The target is an OST-HTH/LOTUS domain-containing protein from Acetobacterium.

Target sequence: MIRNITSEKNGSSQKDIQLKKELIQSFQLIVSENADPSGWANLGLVGSQIAQKHPTFKSKNYGYAKLRSLLEALNLFDIEVRKTANSKNPEALIRNKPQLKVKNAGL

Starting binder: SEEIIRFGKELTELLKRAKELGNEEIEELIYYLFSIFSEYVLDDDEEYLKKLFKDSKSFSKYLKEKIEEIKKLLENQ

Structure prediction before any mutation:
């Protein structure tokens, strides 16, 4: 009698990204450091800065083929593709989402 | 690679200089180079790479030449 091996997988969901808090904070800082006055930064520039500051980081190690997809999944950024000043090609832009304010003093 | 990461640092400094000089044409070129950098280095997009470059050595040579070209253009301002 052949015994079926039940597929009791405990495979980690690829949606459960376990990025270190410090790494996420570094991404947010990189975006703000490279943003124009509207808060928008060039995504390619941000990606270059991420590679420079975190040379072992690869988005595919977290199940994302593209850095943009990983950043979208974090839900901490707005990402838009648009034509910017004098550009022939659309440019991907990124900004930090506004933080929710917590009213502590009963104002 | 370490060499490509170093080129990203040089491009970042050149972008700062281009912004200080108000040279929008060089700013746009540098942003284009960053878009290629992201596709090649961070996203490992082999199909995009094959359209533009044979291999990583060809890409590194292209970046180096463009960096030197940009340096010369900014020095002449």

All structures and binding outcomes here are computed predictions, not measurements.

## Mutant 1: positions 28 and 44

The binder received isoleucine in place of Glu28 and tyrosine in place of Asp44. Glu28 had touched the target's Asn86, Ser87 and Lys88 backbone, while Asp44 had a salt bridge to target Lys60. Predicted binding was essentially unchanged, and neither swap was kept. Neither new residue held a contact, suggesting the lost interactions were dispensable here.

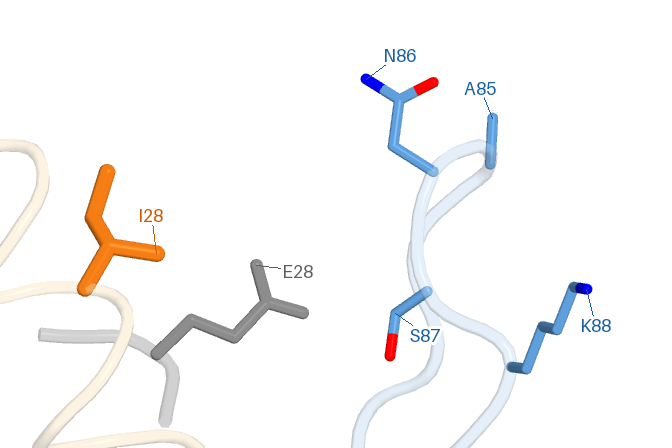
Isoleucine (orange) in place of Glu28 (gray), with target residues Ala85 through Lys88 (blue). Each close-up shows one of several predicted models, with close polar atoms joined by dashes; the text counts only contacts that most of the models share.

## Mutant 2: positions 5, 12 and 42

Leucine went in place of Ile5, glutamate in place of Thr12 and isoleucine in place of Leu42. The old residues had met the target at Gln52, at Gln49, and at Gly47, Ala51 and Leu67, respectively. The predicted effect was strongly positive, and this became the parent sequence. Leu5 added target Ala51 and a backbone hydrogen bond to Gln52, Glu12 added Leu45, and Ile42 reached Ile50 and Phe57. Broader hydrophobic contact probably helped.

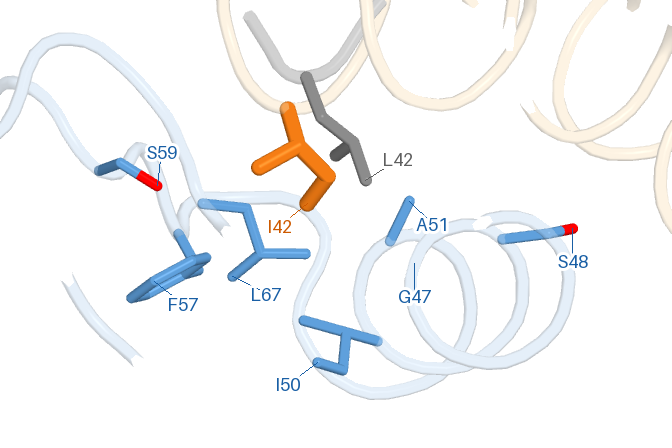
Isoleucine in place of Leu42, near target Ile50, Ala51, Phe57 and Leu67.

## Mutant 3: positions 9, 12 and 28

This mutant had serine in place of Lys9 and threonine in place of both Glu12 and Glu28. Lys9 had grazed target Gln52, Glu12 had met Leu45 and Gln49, and Glu28 had touched Asn86. It was predicted to bind worse. Ser9 hydrogen-bonded to target Gln52 and Thr12 to Gln49, while Thr28 shifted to Ser87. The shorter side chains may have covered too little surface.

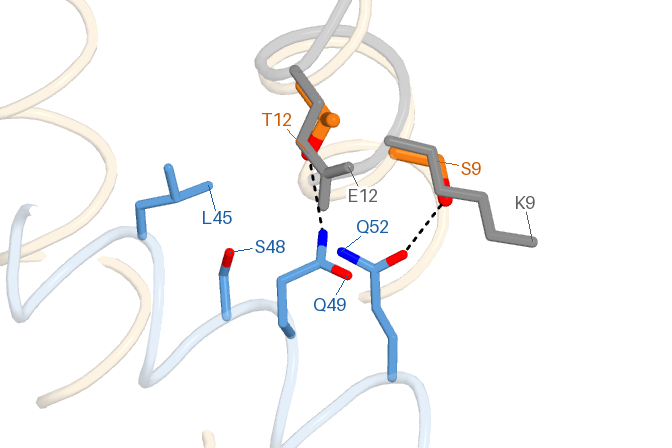
Serine in place of Lys9 and threonine in place of Glu12, near target Leu45, Gln49 and Gln52.

## Mutant 4: position 42

The only swap was leucine in place of Ile42, which had nestled against target Ile50, Ala51, Phe57 and Leu67. The reversal was computed to be unfavorable. Leucine touched target Gly47 but lost Ile50 and Phe57, suggesting that reaching this hydrophobic pair mattered.

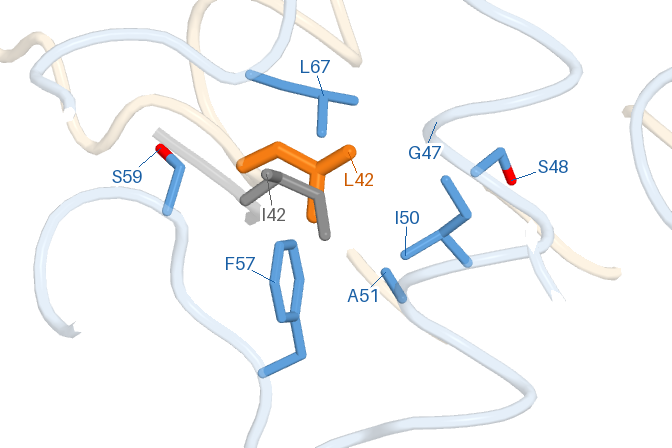
Leucine in place of Ile42, near target Gly47, Ile50 and Phe57.

## Mutant 5: positions 31 and 42

Glutamine came in place of Tyr31, which had rested on target Asn42, and valine in place of Ile42 at the hydrophobic patch. Predicted binding was sharply reduced. Gln31 kept its partner, but Val42 missed target Ile50 and Ala51, perhaps being too small. The binder's Leu5 and Glu12 also lost interactions.

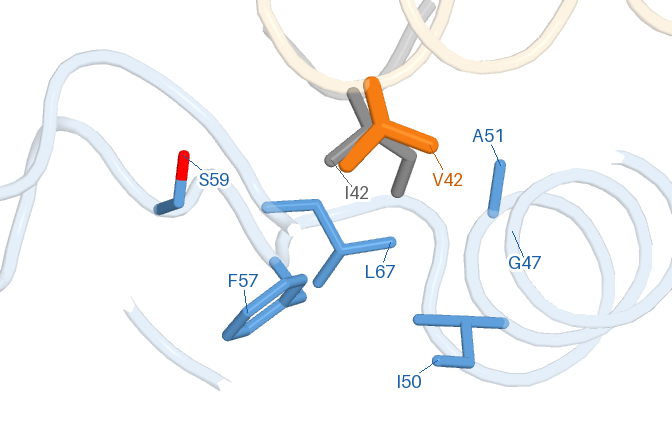
Valine in place of Ile42, near target Ile50, Ala51 and Phe57.

## Mutant 6: positions 5, 32 and 42

The swaps were tryptophan in place of Leu5, threonine in place of Tyr32 and phenylalanine in place of Ile42. Leu5 had touched target Ala51 and Gln52, Tyr32 had touched Asn89, and Ile42 had filled the patch. The mutant was predicted to bind far worse. Trp5 lost target Ala51, Thr32 only skimmed Asn89, and Phe42 missed Ile50 and Phe57. Any of these could have contributed.

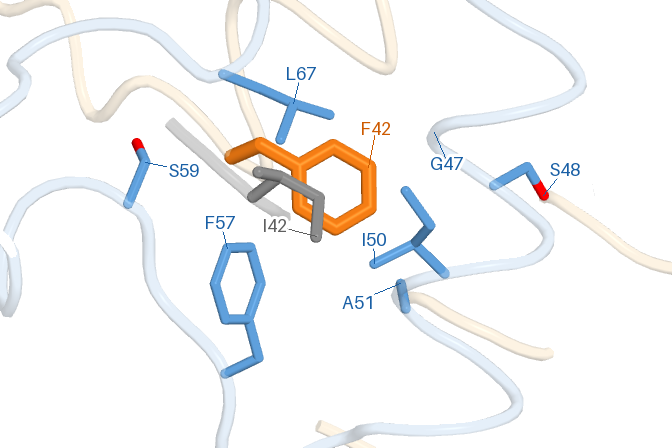
Phenylalanine in place of Ile42, near target Gly47, Ala51 and Leu67.

## Mutant 7: positions 5, 35 and 42

Phenylalanine in place of Ile42 now came with lysine in place of Leu5 and aspartate in place of Ser35, which had brushed target Gly44. The predicted effect was strongly negative. Phe42 covered the whole patch this time, but Lys5 left target Ala51 and Gln52, and Asp35 made only faint contacts. A poorly partnered charge may have been costly.

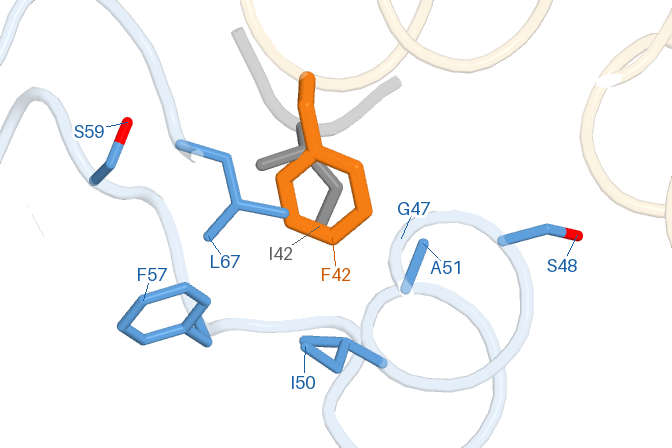
Phenylalanine in place of Ile42, near target Ile50, Phe57 and Leu67.

## Mutant 8: positions 5 and 34

Tyrosine was put in place of both Leu5, beside target Ala51 and Gln52, and Phe34, which had lain across Gly44, Leu45 and Ser48. The pair was predicted to weaken binding greatly. Tyr5 hardly reached its partners, Tyr34 lost target Ser48, and the binder's Glu12 and Glu28 shed contacts. The added bulk may have disturbed the fit.

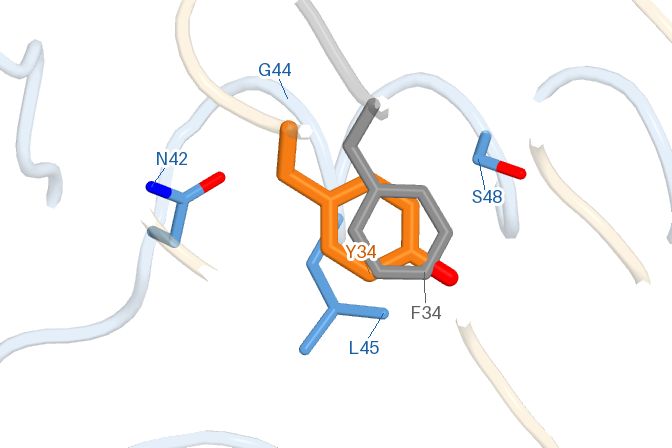
Tyrosine in place of Phe34, near target Gly44, Leu45 and Ser48.

## Mutant 9: position 47

A binder loop took serine in place of Glu47, which had no lasting contact with the target. Predicted binding improved, making this the new parent sequence. Serine made no contact either. The binder's Ser38 gained target Gly47, while other interactions dropped away, including the salt bridge from Asp45 to target Lys66. The contacts do not explain the gain.

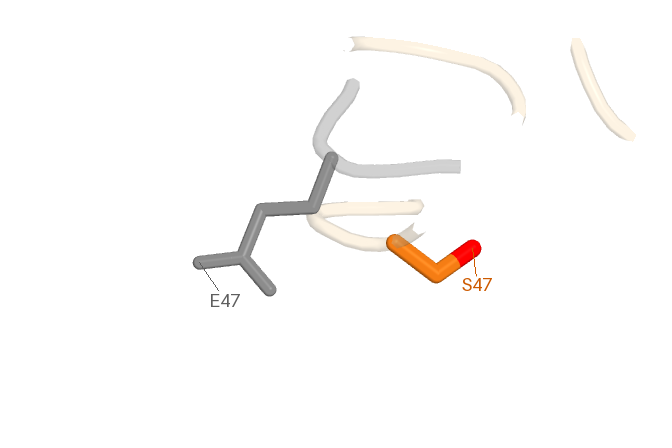
Serine in place of Glu47, with the old binder overlaid on the new pose and no target residue nearby.

## Mutant 10: positions 34 and 37

Tyrosine in place of Phe34 was paired with tryptophan in place of Phe37. Both old rings had touched target Ser48. The combination was computed to be highly unfavorable. The new rings kept the same partners, though the binder's Ser38 lost target Gly44. Crowding against the target helix is possible, but the contacts say little.

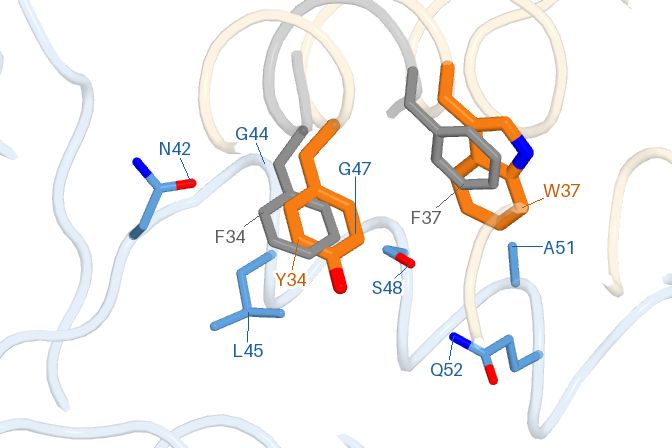
Tyrosine in place of Phe34 and tryptophan in place of Phe37, near target Leu45 and Ser48.

## Mutant 11: positions 12 and 44

Here tyrosine stood in place of Glu12, and glutamate in place of Asp44. Glu12 had touched target Leu45 and hydrogen-bonded to Gln52, and Asp44 had leaned on Lys60. Predicted binding fell steeply. Yet Tyr12 hydrogen-bonded to target Asn34, and Glu44 formed salt bridges with Lys58 and Lys60. These attractive-looking contacts leave the loss unexplained.

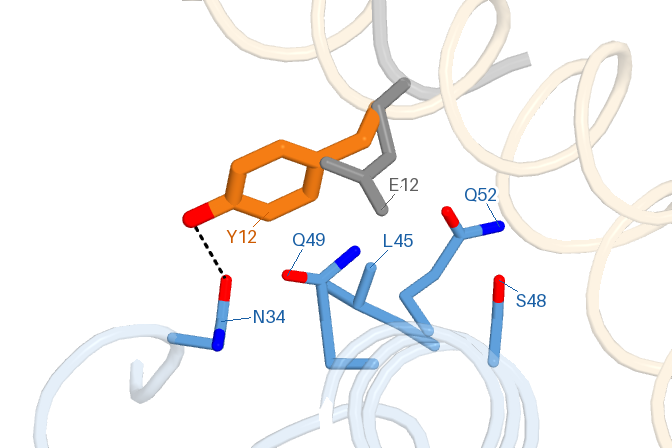
Tyrosine in place of Glu12, near target Asn34, Leu45 and Gln49.

## Mutant 12: positions 5 and 45

Glycine went in place of Leu5, which had touched target Ala51, and glutamate in place of Asp45, which had no stable partner. Predicted binding stayed about level, so the parent sequence remained. Gly5 just grazed target Gln52, while Glu45 formed a salt bridge with Lys66. The effects may have canceled, or both may have been small.

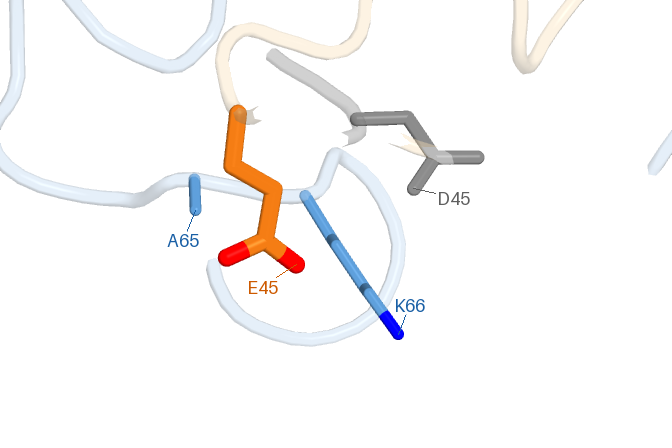
Glutamate in place of Asp45, near target Ala65 and Lys66.

## Mutant 13: positions 35 and 39

The binder's second helix took leucine in place of Ser35, lightly touching target Gly44, and proline in place of Glu39, by then without a partner. These swaps were predicted to weaken binding severely. Leu35 only brushed target Pro90, and Pro39 held no contact. Proline lacks the backbone hydrogen a helix needs, so distortion is plausible.

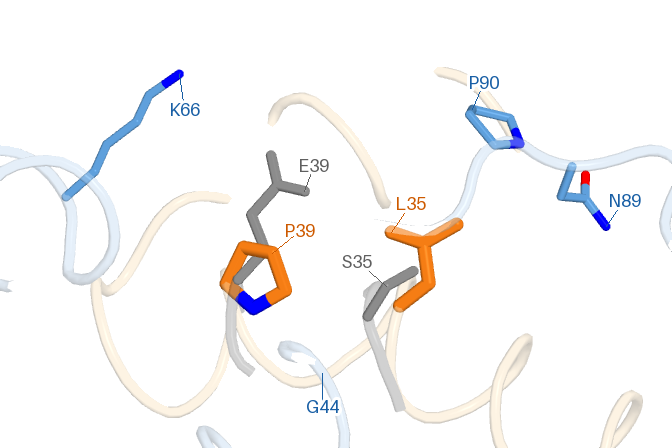
Leucine in place of Ser35 and proline in place of Glu39, near target Gly44, Lys66 and Pro90.

## Mutant 14: positions 15 and 34

Glutamate in place of Leu15, which had skimmed target Leu45, accompanied tyrosine in place of Phe34, over Gly44, Leu45 and Ser48. The mutant was predicted to bind much worse. Glu15 still skimmed target Leu45, and Tyr34 lost Ser48. Both swaps put polar groups near a hydrophobic side chain, probably a poor match.

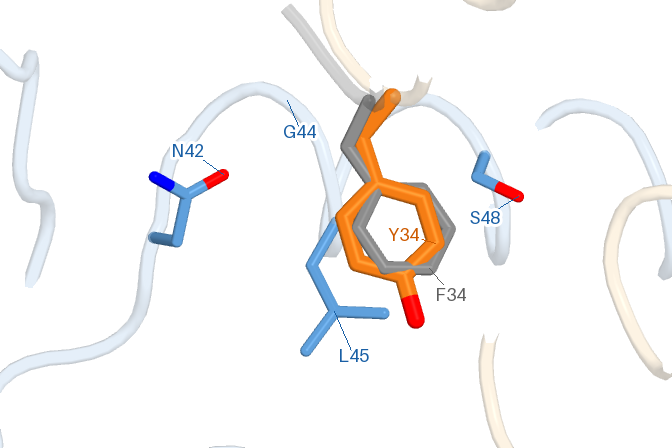
Tyrosine in place of Phe34, near target Asn42, Leu45 and Ser48.

## Mutant 15: positions 42 and 49

Leucine in place of Ile42 returned, alongside glycine in place of Leu49. Ile42 had covered target Gly47, Ile50, Ala51, Phe57 and Leu67, while Leu49 lay off the interface. The predicted effect was positive, and both swaps entered the parent sequence. Unlike in mutant 4, Leu42 reached target Ile50 and Phe57, and its backbone hydrogen-bonded to Ser59. The binder's Asp44 also met target Ala65. Gly49, perhaps with the earlier Ser47, may have let this region settle differently.

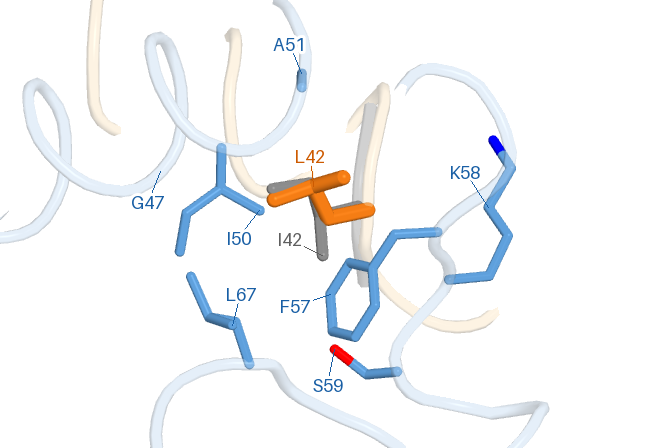
Leucine in place of Ile42, near target Ile50, Phe57 and Ser59.

## Mutant 16: positions 5 and 28

This mutant carried phenylalanine in place of Leu5 and valine in place of Glu28. Leu5 had met target Ala51 and Gln52, and Glu28 had hydrogen-bonded to Thr84 and touched Asn86. Predicted binding was reduced. Phe5 kept its neighbors but lost the backbone hydrogen bond to target Gln52, and Val28 only grazed Ser87. Either loss could have mattered.

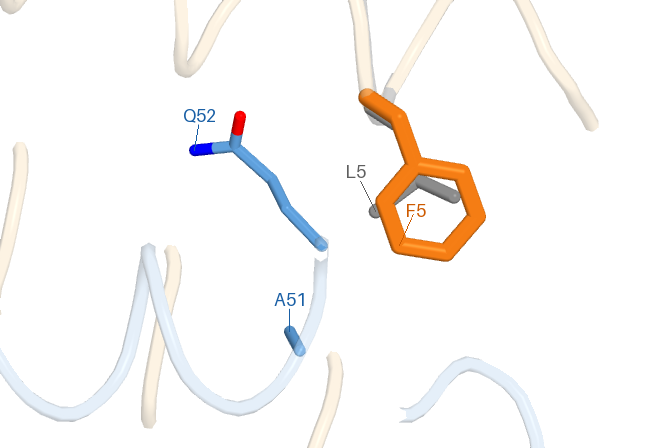
Phenylalanine in place of Leu5, near target Ala51 and Gln52.

## Mutant 17: positions 58 and 63

The binder's fourth helix received glutamate in place of Ser58 and methionine in place of Leu63, both off the interface. The pair was predicted to strengthen binding and joined the parent sequence. Neither new residue reached the target, but the binder's Glu25 and Glu28 gained interactions with target Asn86. Any effect was presumably indirect.

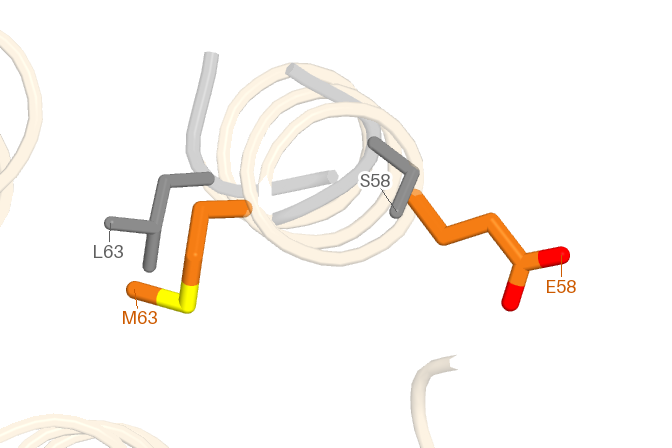
Glutamate in place of Ser58 and methionine in place of Leu63, with no target residue nearby.

## Mutant 18: positions 12 and 34

Alanine went in place of Glu12, now only loosely touching target Leu45, Ser48, Gln49 and Gln52, and methionine in place of Phe34, over Gly44, Leu45 and Ser48. The change was computed to be unfavorable. Ala12 merely brushed target Gln49, and Met34 lost Ser48. A flexible chain may cover this surface less well than a flat ring.

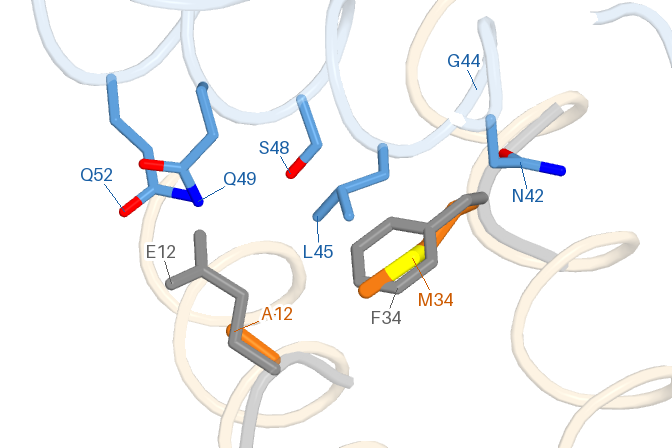
Alanine in place of Glu12 and methionine in place of Phe34, near target Leu45, Ser48 and Gln49.

## What the predictions favor

The best design was mutant 17, predicted to bind far better than the start, with a confidently modeled interface. It carried Leu5, Glu12, Ser47, Gly49, Glu58 and Met63, with position 42 back at leucine.

Final binder: SEEILRFGKELEELLKRAKELGNEEIEELIYYLFSIFSEYVLDDDESYGKKLFKDSKEFSKYMKEKIEEIKKLLENQ

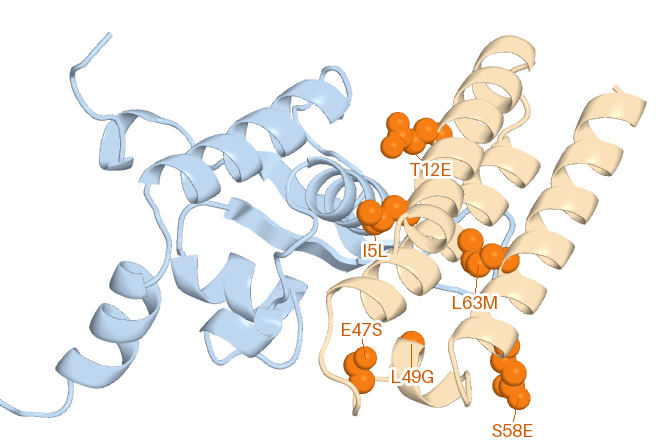
The final complex, with the target pale blue, the binder pale orange and side chains that differ from the start as orange spheres.

The predictions favor a medium-sized aliphatic residue at binder position 42, reaching target Ile50, Ala51 and Phe57. Isoleucine or leucine served, depending on the surrounding sequence, while valine and phenylalanine appeared only in much poorer mutants. They also favor phenylalanine at 34 and 37, over the target helix bearing Gly44, Leu45 and Ser48, with small Ser38 alongside. Every mutant replacing Phe34 lost ground, although each carried another swap.

Around this core, the favored binder has leucine at 5 near target Ala51 and Gln52, glutamate at 12, and polar Glu25 and Glu28 facing the Asn86 loop. Tyr31 and Tyr32 rest on target Asn42 and Asn89, and the Asp43 and Asp44 loop follows target Ala65 through Leu67.

On mostly combined swaps, the predictions argue against aromatics or lysine at binder position 5, tyrosine at 34 and proline within the second helix. Extra salt bridges to the target's lysines brought no evident predicted gain, whereas some swaps away from the interface did.